The target is a putative restriction endonuclease domain-containing protein from Pseudonocardia.

Target sequence: MSPSPGSPHRKLSFRLCYLFERARPDDLDVFEAVNVRLGPDRILIPDLAVVDAGPGIDPDAVVWEARHVRLVVGINTAIDRANRQSTADQVKPALYAAAGIGHLLRIDLTAAGPDATGYALRDGRWVETARARPGEELVLDAPVPLTTNLAALLAARRLPG

Starting binder: SLLYQQFMRLLRSVKDGDISPEDAEEFFERLMKKFRIPPDNPIYKALKKILEKVIEKVKEKEQ

A model of the two together, with the target as the first chain:
């Protein structure tokens, strides 16, 4: 389920999903808040997932197997960061790595703005491949090339004319 | 269902002003293509009508 309504979190999640959707190659799909199965008894729900495209997605599909997930995106609020014991902050990256998911994008919503780090999985470990401090441009290469300024994305007015 | 969840997220973003009507229509077309739902399918027509009503109400509120 979504985090808080009308929040910067929800706005950033949707707008970033739309940017990924426009940038993705035909063999990938992008979804918000889908179930990702990491093991027999382990399902997590990242804010975004970039997955292998199929020849027609089942409208009743409810779970994506980890082997088909190319990127997971987590957007953390101040509440998430204040809870240092939370599974989201300490355990999830290790679970994604153990399931063999190749890319992770972490975004922290800070008082200074969104703070992002992108990782690629190398030999079972997360290696930083992208970094955008608040106000900086985020440049991603794989699995979907994307360049964006997250602070501008949050600030932009996309109201109908 | 996955389709319904994704469509409701789009509608919410339109209502919140987070996406323009033009971009929302593009996103809708991409969503329908993703699920292989062509324009002559009753599901497409029903969801498109809902989206158009939401867009219309957003435009009316801007006066």
């Amino acid at each position: 389920m979504s985090p808080s309504p009308g929040s910067p979190h929800r706005k950033l999640s949707f707008r970033l999903c739309y940017l990924f959707e426009r940038a993705r190659p035909d063999d990938l799909d992008v979804f918000e808040a889908v179930n990702v199965r990491l093991g027999p008894d382990r399902i997590l729900i990242p804010d975004l997932a970039v997955v292998d495209a199929g020849p027609g997605i089942d409208p009743d599909a409810v779970v994506w197997e980890a082997r088909h997930v190319r990127l997971v995106v987590g957007i953390n609020t101040a509440i998430d960061r204040a809870n240092r014991q939370s599974t989201a902050d300490q355990v999830k990256p290790a679970l994604y790595a153990a399931a063999g998911i190749g890319h992770l994008l972490r975004i922290d919503l800070t008082a200074a703005g969104p703070d992002a780090t992108g990782y690629a999985l190398r030999d079972g470990r997360w290696v930083e491949t992208a970094r955008a401090r608040p106000g900086e441009e985020l440049v991603l290469d794989a699995p979907v090339p994307l360049t964006t300024n997250l602070a501008a994305l949050l600030a932009a007015r996309r109201l109908p004319g | 269902s996955l389709l319904y969840q994704q469509f409701m997220r789009l509608l919410r973003s339109v209502k919140d002003g987070d996406i323009s009507p033009e971009d929302a229509e593009e996103f809708f077309e991409r969503l329908m293509k993703k699920f292989r739902i062509p324009p002559d399918n009753p599901i497409y027509k029903a969801l498109k009508k809902i989206l158009e009503k939401v867009i219309e109400k957003v435009k009316e509120k801007e006066q």

Every structure here, and every gain, loss or tie, is a computational estimate rather than a measurement.

## Candidate 1: Phe27→His

The binder's Phe27, in helix 2, rests against target Phe14, Tyr18 and Glu21. Incorporating Phe27→His is predicted to reduce affinity. Histidine keeps Tyr18 and Glu21 but loses Phe14, as does binder Leu10. The smaller, more polar ring probably suits this aromatic patch less well, and the starting design remains the current lead.

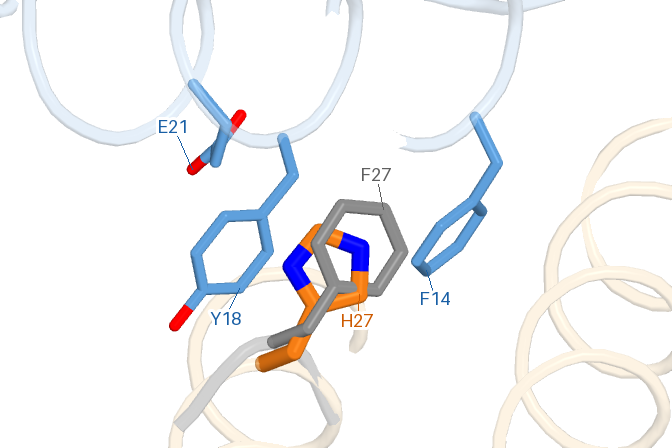
Phe27→His beside target Phe14, Tyr18 and Glu21, with the old side chain gray, the new one orange and target residues blue. These views use one predicted model apiece and draw its polar contacts as dashes; the description keeps to bonds found in a majority of the models.

## Candidate 2: Asp16→Glu + Ile19→Met + Pro21→Gln + Phe27→Gly

Binder Asp16 pairs with target Arg10, loop residue Ile19 joins Phe27 against target Phe14 and Tyr18, and Pro21 has no lasting contact. Were the binder to take on these mutations, the predicted result would be a large loss of binding. Glu16 and Met19 keep their predecessors' partners, but Gly27 touches nothing. The missing ring is the likeliest cause, though it is not isolated here.

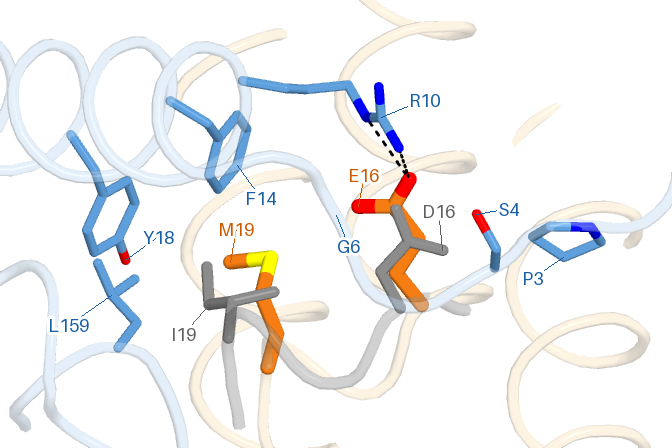
Ile19→Met and Asp16→Glu near target Arg10, Phe14 and Tyr18.

## Candidate 3: Gln6→Ile + Arg9→His + Arg12→Leu + Val58→Ile

In binder helix 1, Gln6 touches target Phe31 and hydrogen-bonds to the Glu32 backbone, Arg9 pairs with Glu32, and Arg12 lies against Pro5 and Arg10. Binder Val58 has no steady partner. There is reason to expect that this set makes binding much weaker. No reliable placement emerges, so the cause is uncertain, although isoleucine cannot supply Gln6's side-chain hydrogen bond.

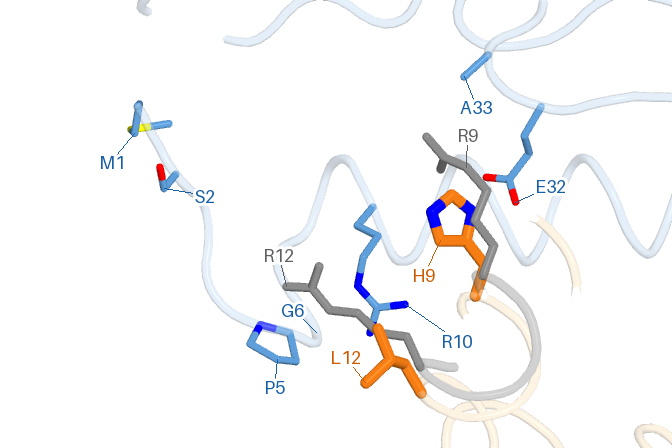
Arg9→His and Arg12→Leu with target Pro5, Arg10 and Glu32.

## Candidate 4: Arg9→Phe

Binder Arg9 forms a salt bridge with Glu32 on a target strand. Under Arg9→Phe, predicted affinity goes up. The ring lies across target Arg10, Glu32 and Ala33, and binder Glu62 gains a salt bridge to target Arg158. Broader packing may offset the lost charge pair in this background. This becomes the current lead.

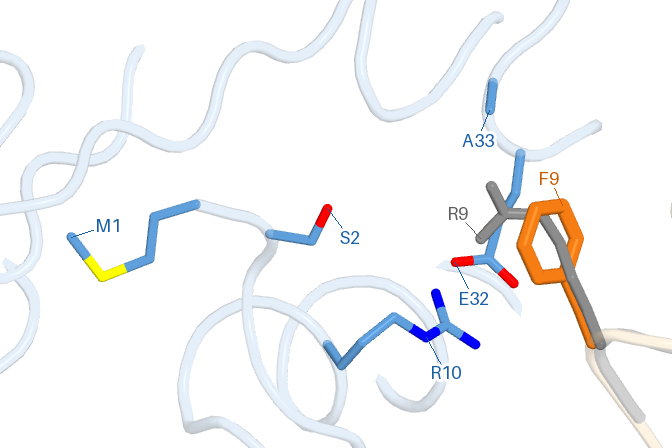
Arg9→Phe beside target Arg10, Glu32 and Ala33.

## Candidate 5: Glu26→Asp

Glu26, in binder helix 2, hydrogen-bonds to target Tyr18. For the binder carrying Glu26→Asp, the modelled association is favored over the current lead. The shorter side chain keeps that bond, while binder Arg30 loses its salt bridge to target Glu21, so the contacts do not explain the gain. Asp26 carries forward.

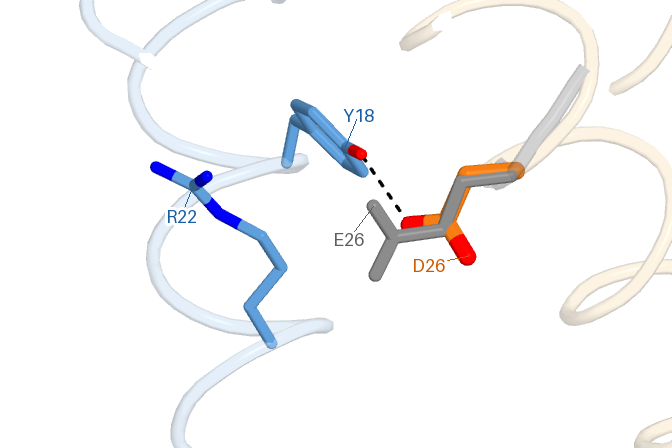
Glu26→Asp near target Tyr18 and Arg22.

## Candidate 6: Lys34→Asn

Lys34, late in binder helix 2, pairs with target Glu21, hydrogen-bonds to the Val30 backbone and lies along Asp29, Phe31 and Ile57. The computed binding call for Lys34→Asn is a large loss. Asparagine only hydrogen-bonds to target Glu21 and Arg24. The site seems to need lysine's long hydrocarbon stem and charged tip, so Lys34 stays.

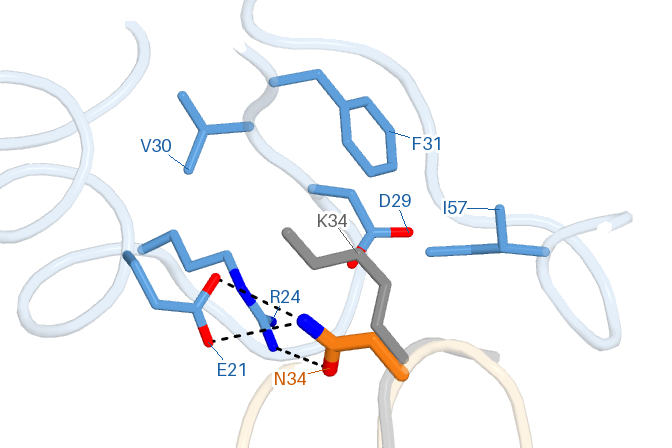
Lys34→Asn among target Glu21, Arg24, Val30 and Phe31.

## Candidate 7: Ser13→Ala + Asp18→Ile + Ile19→Pro + Glu62→Ala

Binder Ser13 touches target Phe14. In the following loop, Asp18 contacts target Lys11 and bonds through backbone to Arg15, while Ile19 meets Phe14, Tyr18 and Leu159. Binder Glu62 now has no steady partner.

Incorporating these mutations is predicted to boost affinity. Ile18 spreads across target Arg10, Lys11, Phe14 and Arg15, keeping the backbone bond. Ala13 and Pro19 both touch Phe14, and binder Asp26 and Phe27 add packing with target Tyr18 and Cys17, respectively. Fuller nonpolar coverage of this target helix may be responsible, and all four mutations enter the current lead together.

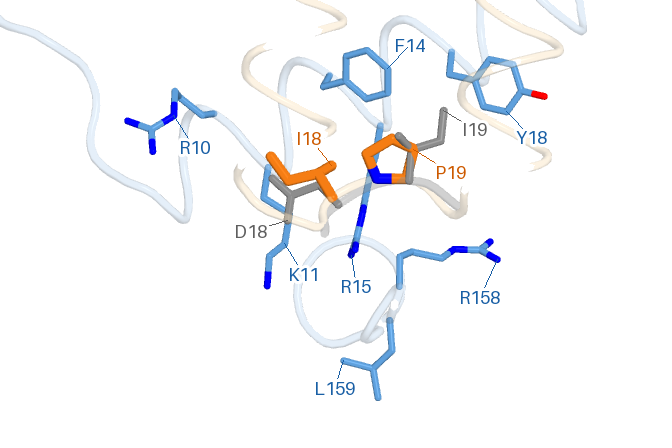
Asp18→Ile and Ile19→Pro against target Arg10, Lys11, Phe14 and Arg15.

## Candidate 8: Ile18→Asp

This reverts only Ile18, which covers target Arg10, Lys11, Phe14 and Arg15. Were the binder to take on Ile18→Asp, the expected result would be a loss of binding. Aspartate gains a salt bridge to Arg15 and a backbone bond to Leu159, but no longer reaches Arg10 or Lys11. Coverage apparently matters more than charge pairing here, which suggests Ile18 contributed to the previous gain. It stays.

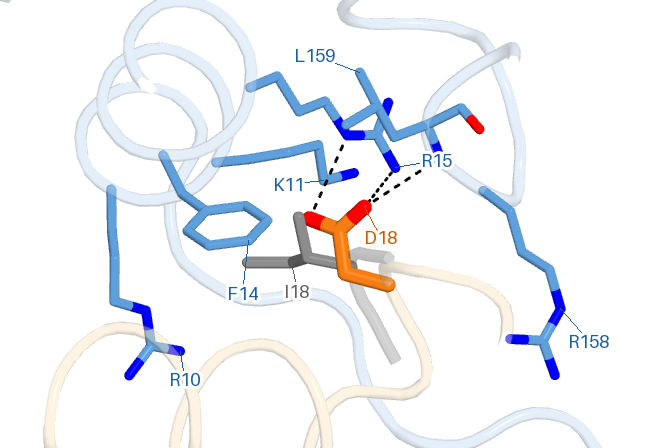
Ile18→Asp with target Arg10, Lys11, Phe14 and Arg15.

## Candidate 9: Phe9→Arg

Binder Phe9 now sits on target Glu32 and Ala33. There is reason to expect that Phe9→Arg makes binding neither stronger nor weaker. Arginine touches Glu32 without restoring the salt bridge, and binder Gln5 loses its bond to the Ala33 backbone. Phe9 is retained, but its earlier advantage seems to depend on the surrounding sequence.

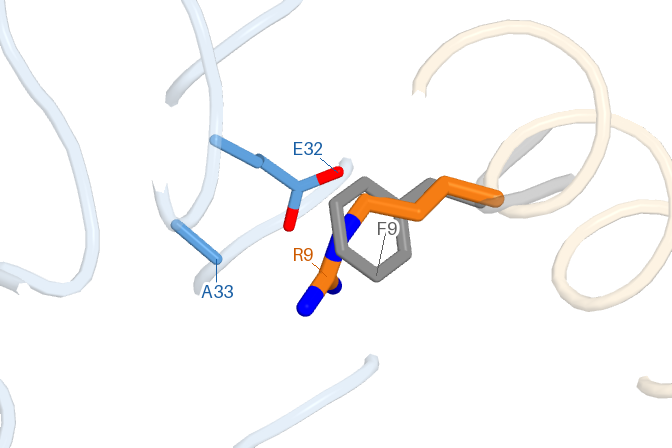
Phe9→Arg beside target Glu32 and Ala33.

## Candidate 10: Ile18→Glu + Pro19→Ile + Phe27→Leu + Arg36→Lys

Binder Ile18, Pro19 and Phe27 surround target Phe14, with Phe27 also reaching Cys17 and Tyr18. Arg36, just past helix 2, touches target Pro55 and Gly56 and bonds to the Pro55 backbone. Under these mutations, predicted affinity goes down sharply.

Glu18 trades its packing for a salt bridge to target Arg15, Leu27 loses Cys17, and Lys36 keeps only Gly56, though Ile19 adds Tyr18. The binder's Asp16 salt bridge and Asp26 hydrogen bond also disappear. The damage may be cumulative, and the current lead stands.

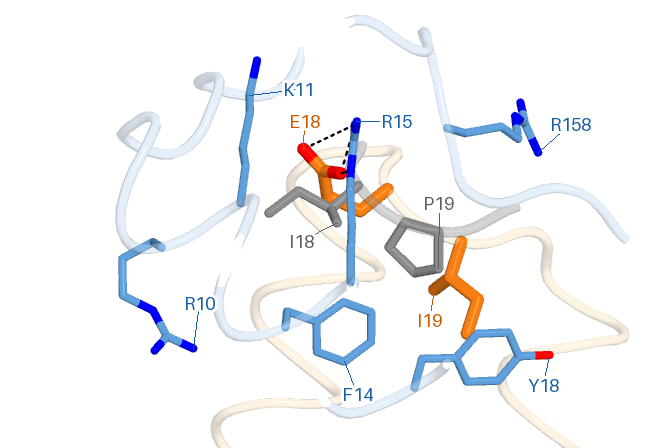
Ile18→Glu and Pro19→Ile near target Phe14, Arg15 and Tyr18.

## Candidate 11: Gln6→Asp + Phe9→Lys + Ala13→Ser + Ile18→Glu

Binder Gln6 and Phe9 cover the target from Phe31 to Ala33, while Ala13 and Ile18 touch Phe14. For the binder carrying these mutations, the modelled association is strongly disfavored relative to the current lead. It finds no dependable docking position. Adding polarity at both patches may be too much, but no single mutation can be blamed.

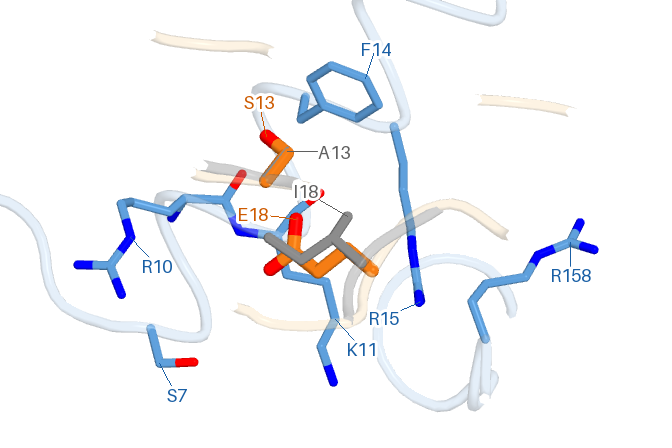
Ile18→Glu and Ala13→Ser, laid onto the earlier design's pose, near target Arg10, Lys11, Phe14 and Arg15.

## Candidate 12: Asp26→Asn

Binder Asp26 leans on target Tyr18 and hydrogen-bonds to it. The computed binding call for Asp26→Asn is no change. The similarly sized amide keeps both interactions, suggesting that a short hydrogen-bonding side chain suffices, charged or not. Asp26 stays.

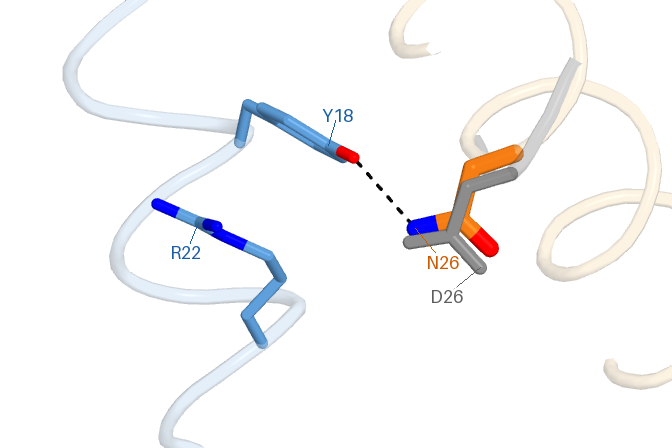
Asp26→Asn near target Tyr18 and Arg22.

## Candidate 13: Gln6→Arg

Binder Gln6 lies against target Phe31 and bonds to the Glu32 backbone. Incorporating Gln6→Arg is predicted to reduce affinity greatly. The binder docks differently, with arginine still on Phe31 but now pairing with Asp29 and bonding to the Val30 backbone. The longer, charged residue may fit the original arrangement poorly in this background, so Gln6 stays.

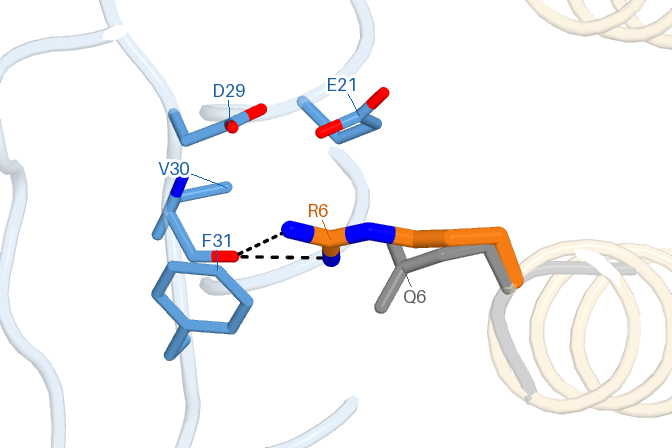
Gln6→Arg, with the old binder laid onto the new pose, near target Asp29, Val30 and Phe31.

## Candidate 14: Leu2→Phe + Gln6→Arg + Ala13→Glu + Phe35→Tyr

Binder Leu2, Gln6 and Phe35 cluster on target Phe31. Leu2 also bonds backbone to backbone with Pro59, Phe35 covers Ile57 through Pro59, and Ala13 touches Phe14. Were the binder to take on this set, the predicted result would be a loss of binding.

The pose shifts, and Phe2 and Tyr35 leave Phe31 for contacts around target Asp60. Arg6 keeps glutamine's contacts this time, and Glu13 pairs with target Arg10, but binder Ile18 loses Phe14. Larger side chains may crowd the cluster, though their effects cannot be separated. None is kept.

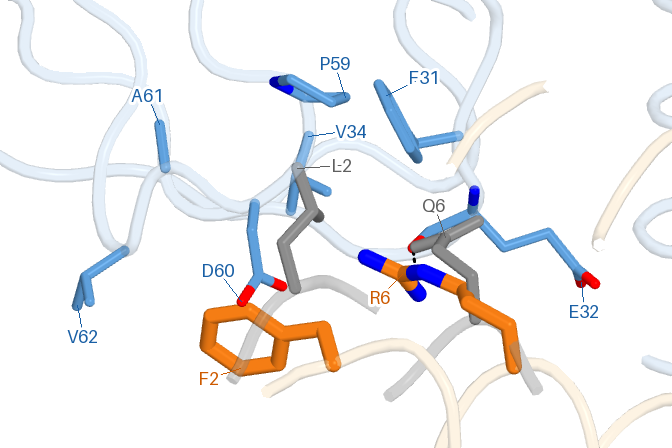
Leu2→Phe and Gln6→Arg near target Phe31, Glu32, Asp60 and Val62.

## Candidate 15: Ile18→Gln

Binder Ile18 spans target Arg10, Lys11, Phe14 and Arg15. There is reason to expect that Ile18→Gln makes binding neither stronger nor weaker. Glutamine retains Lys11 and Phe14, hydrogen-bonds to Arg15 and adds a backbone bond to Leu159. Since aspartate fared worse, the useful trait may be an uncharged side chain reaching both Lys11 and Phe14. Ile18 remains.

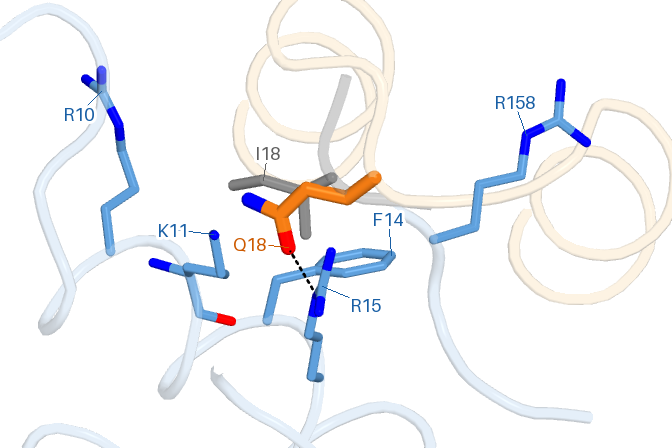
Ile18→Gln among target Lys11, Phe14 and Arg15.

## Candidate 16: Asp16→Glu

Asp16, at the end of binder helix 1, forms a salt bridge with target Arg10. Under Asp16→Glu, predicted affinity holds steady. Glutamate keeps the bridge and adds some packing against Arg10, so either length appears adequate. The current lead is unchanged.

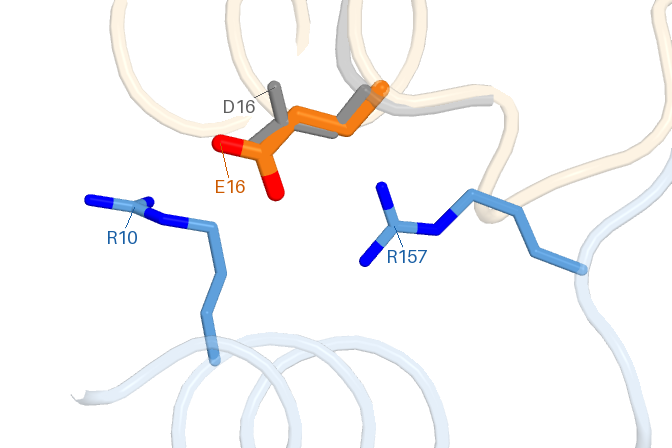
Asp16→Glu near target Arg10 and Arg157.

## What this target wants

The best design overall is candidate 7, carrying Arg9→Phe + Ser13→Ala + Asp18→Ile + Ile19→Pro + Glu26→Asp + Glu62→Ala. It is predicted to bind far better than the start, with a confidently modelled interface.

Final binder: SLLYQQFMFLLRAVKDGIPSPEDAEDFFERLMKKFRIPPDNPIYKALKKILEKVIEKVKEKAQ

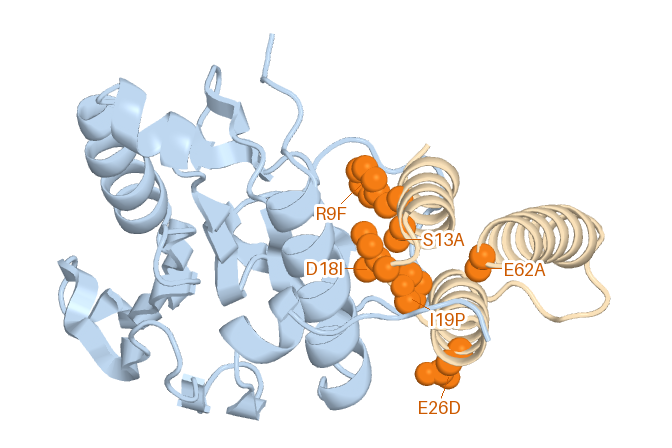
The final complex, with the target pale blue, the binder pale orange and side chains that differ from the start as orange spheres.

The predictions favor largely nonpolar coverage of the target helix around Phe14 and Tyr18, supplied by binder Leu10, Ala13, Ile18, Pro19 and Phe27. Keep phenylalanine at 27 and an uncharged residue such as isoleucine or glutamine at 18. Around target Phe31, they favor binder Gln6 for its backbone bond and Lys34 for its reach and charge, flanked by Leu2 and Phe35, which were only changed as part of a group.

Other binder positions look more forgiving. Position 16 accepts either acid opposite target Arg10, position 26 takes aspartate or asparagine opposite Tyr18, and position 9 tolerates phenylalanine or arginine in the final background.

The predictions argue against shrinking binder Phe27 or Lys34, replacing Gln6, or putting an acid at 18. Even beside this target's basic residues, a new salt bridge tends not to repay lost packing.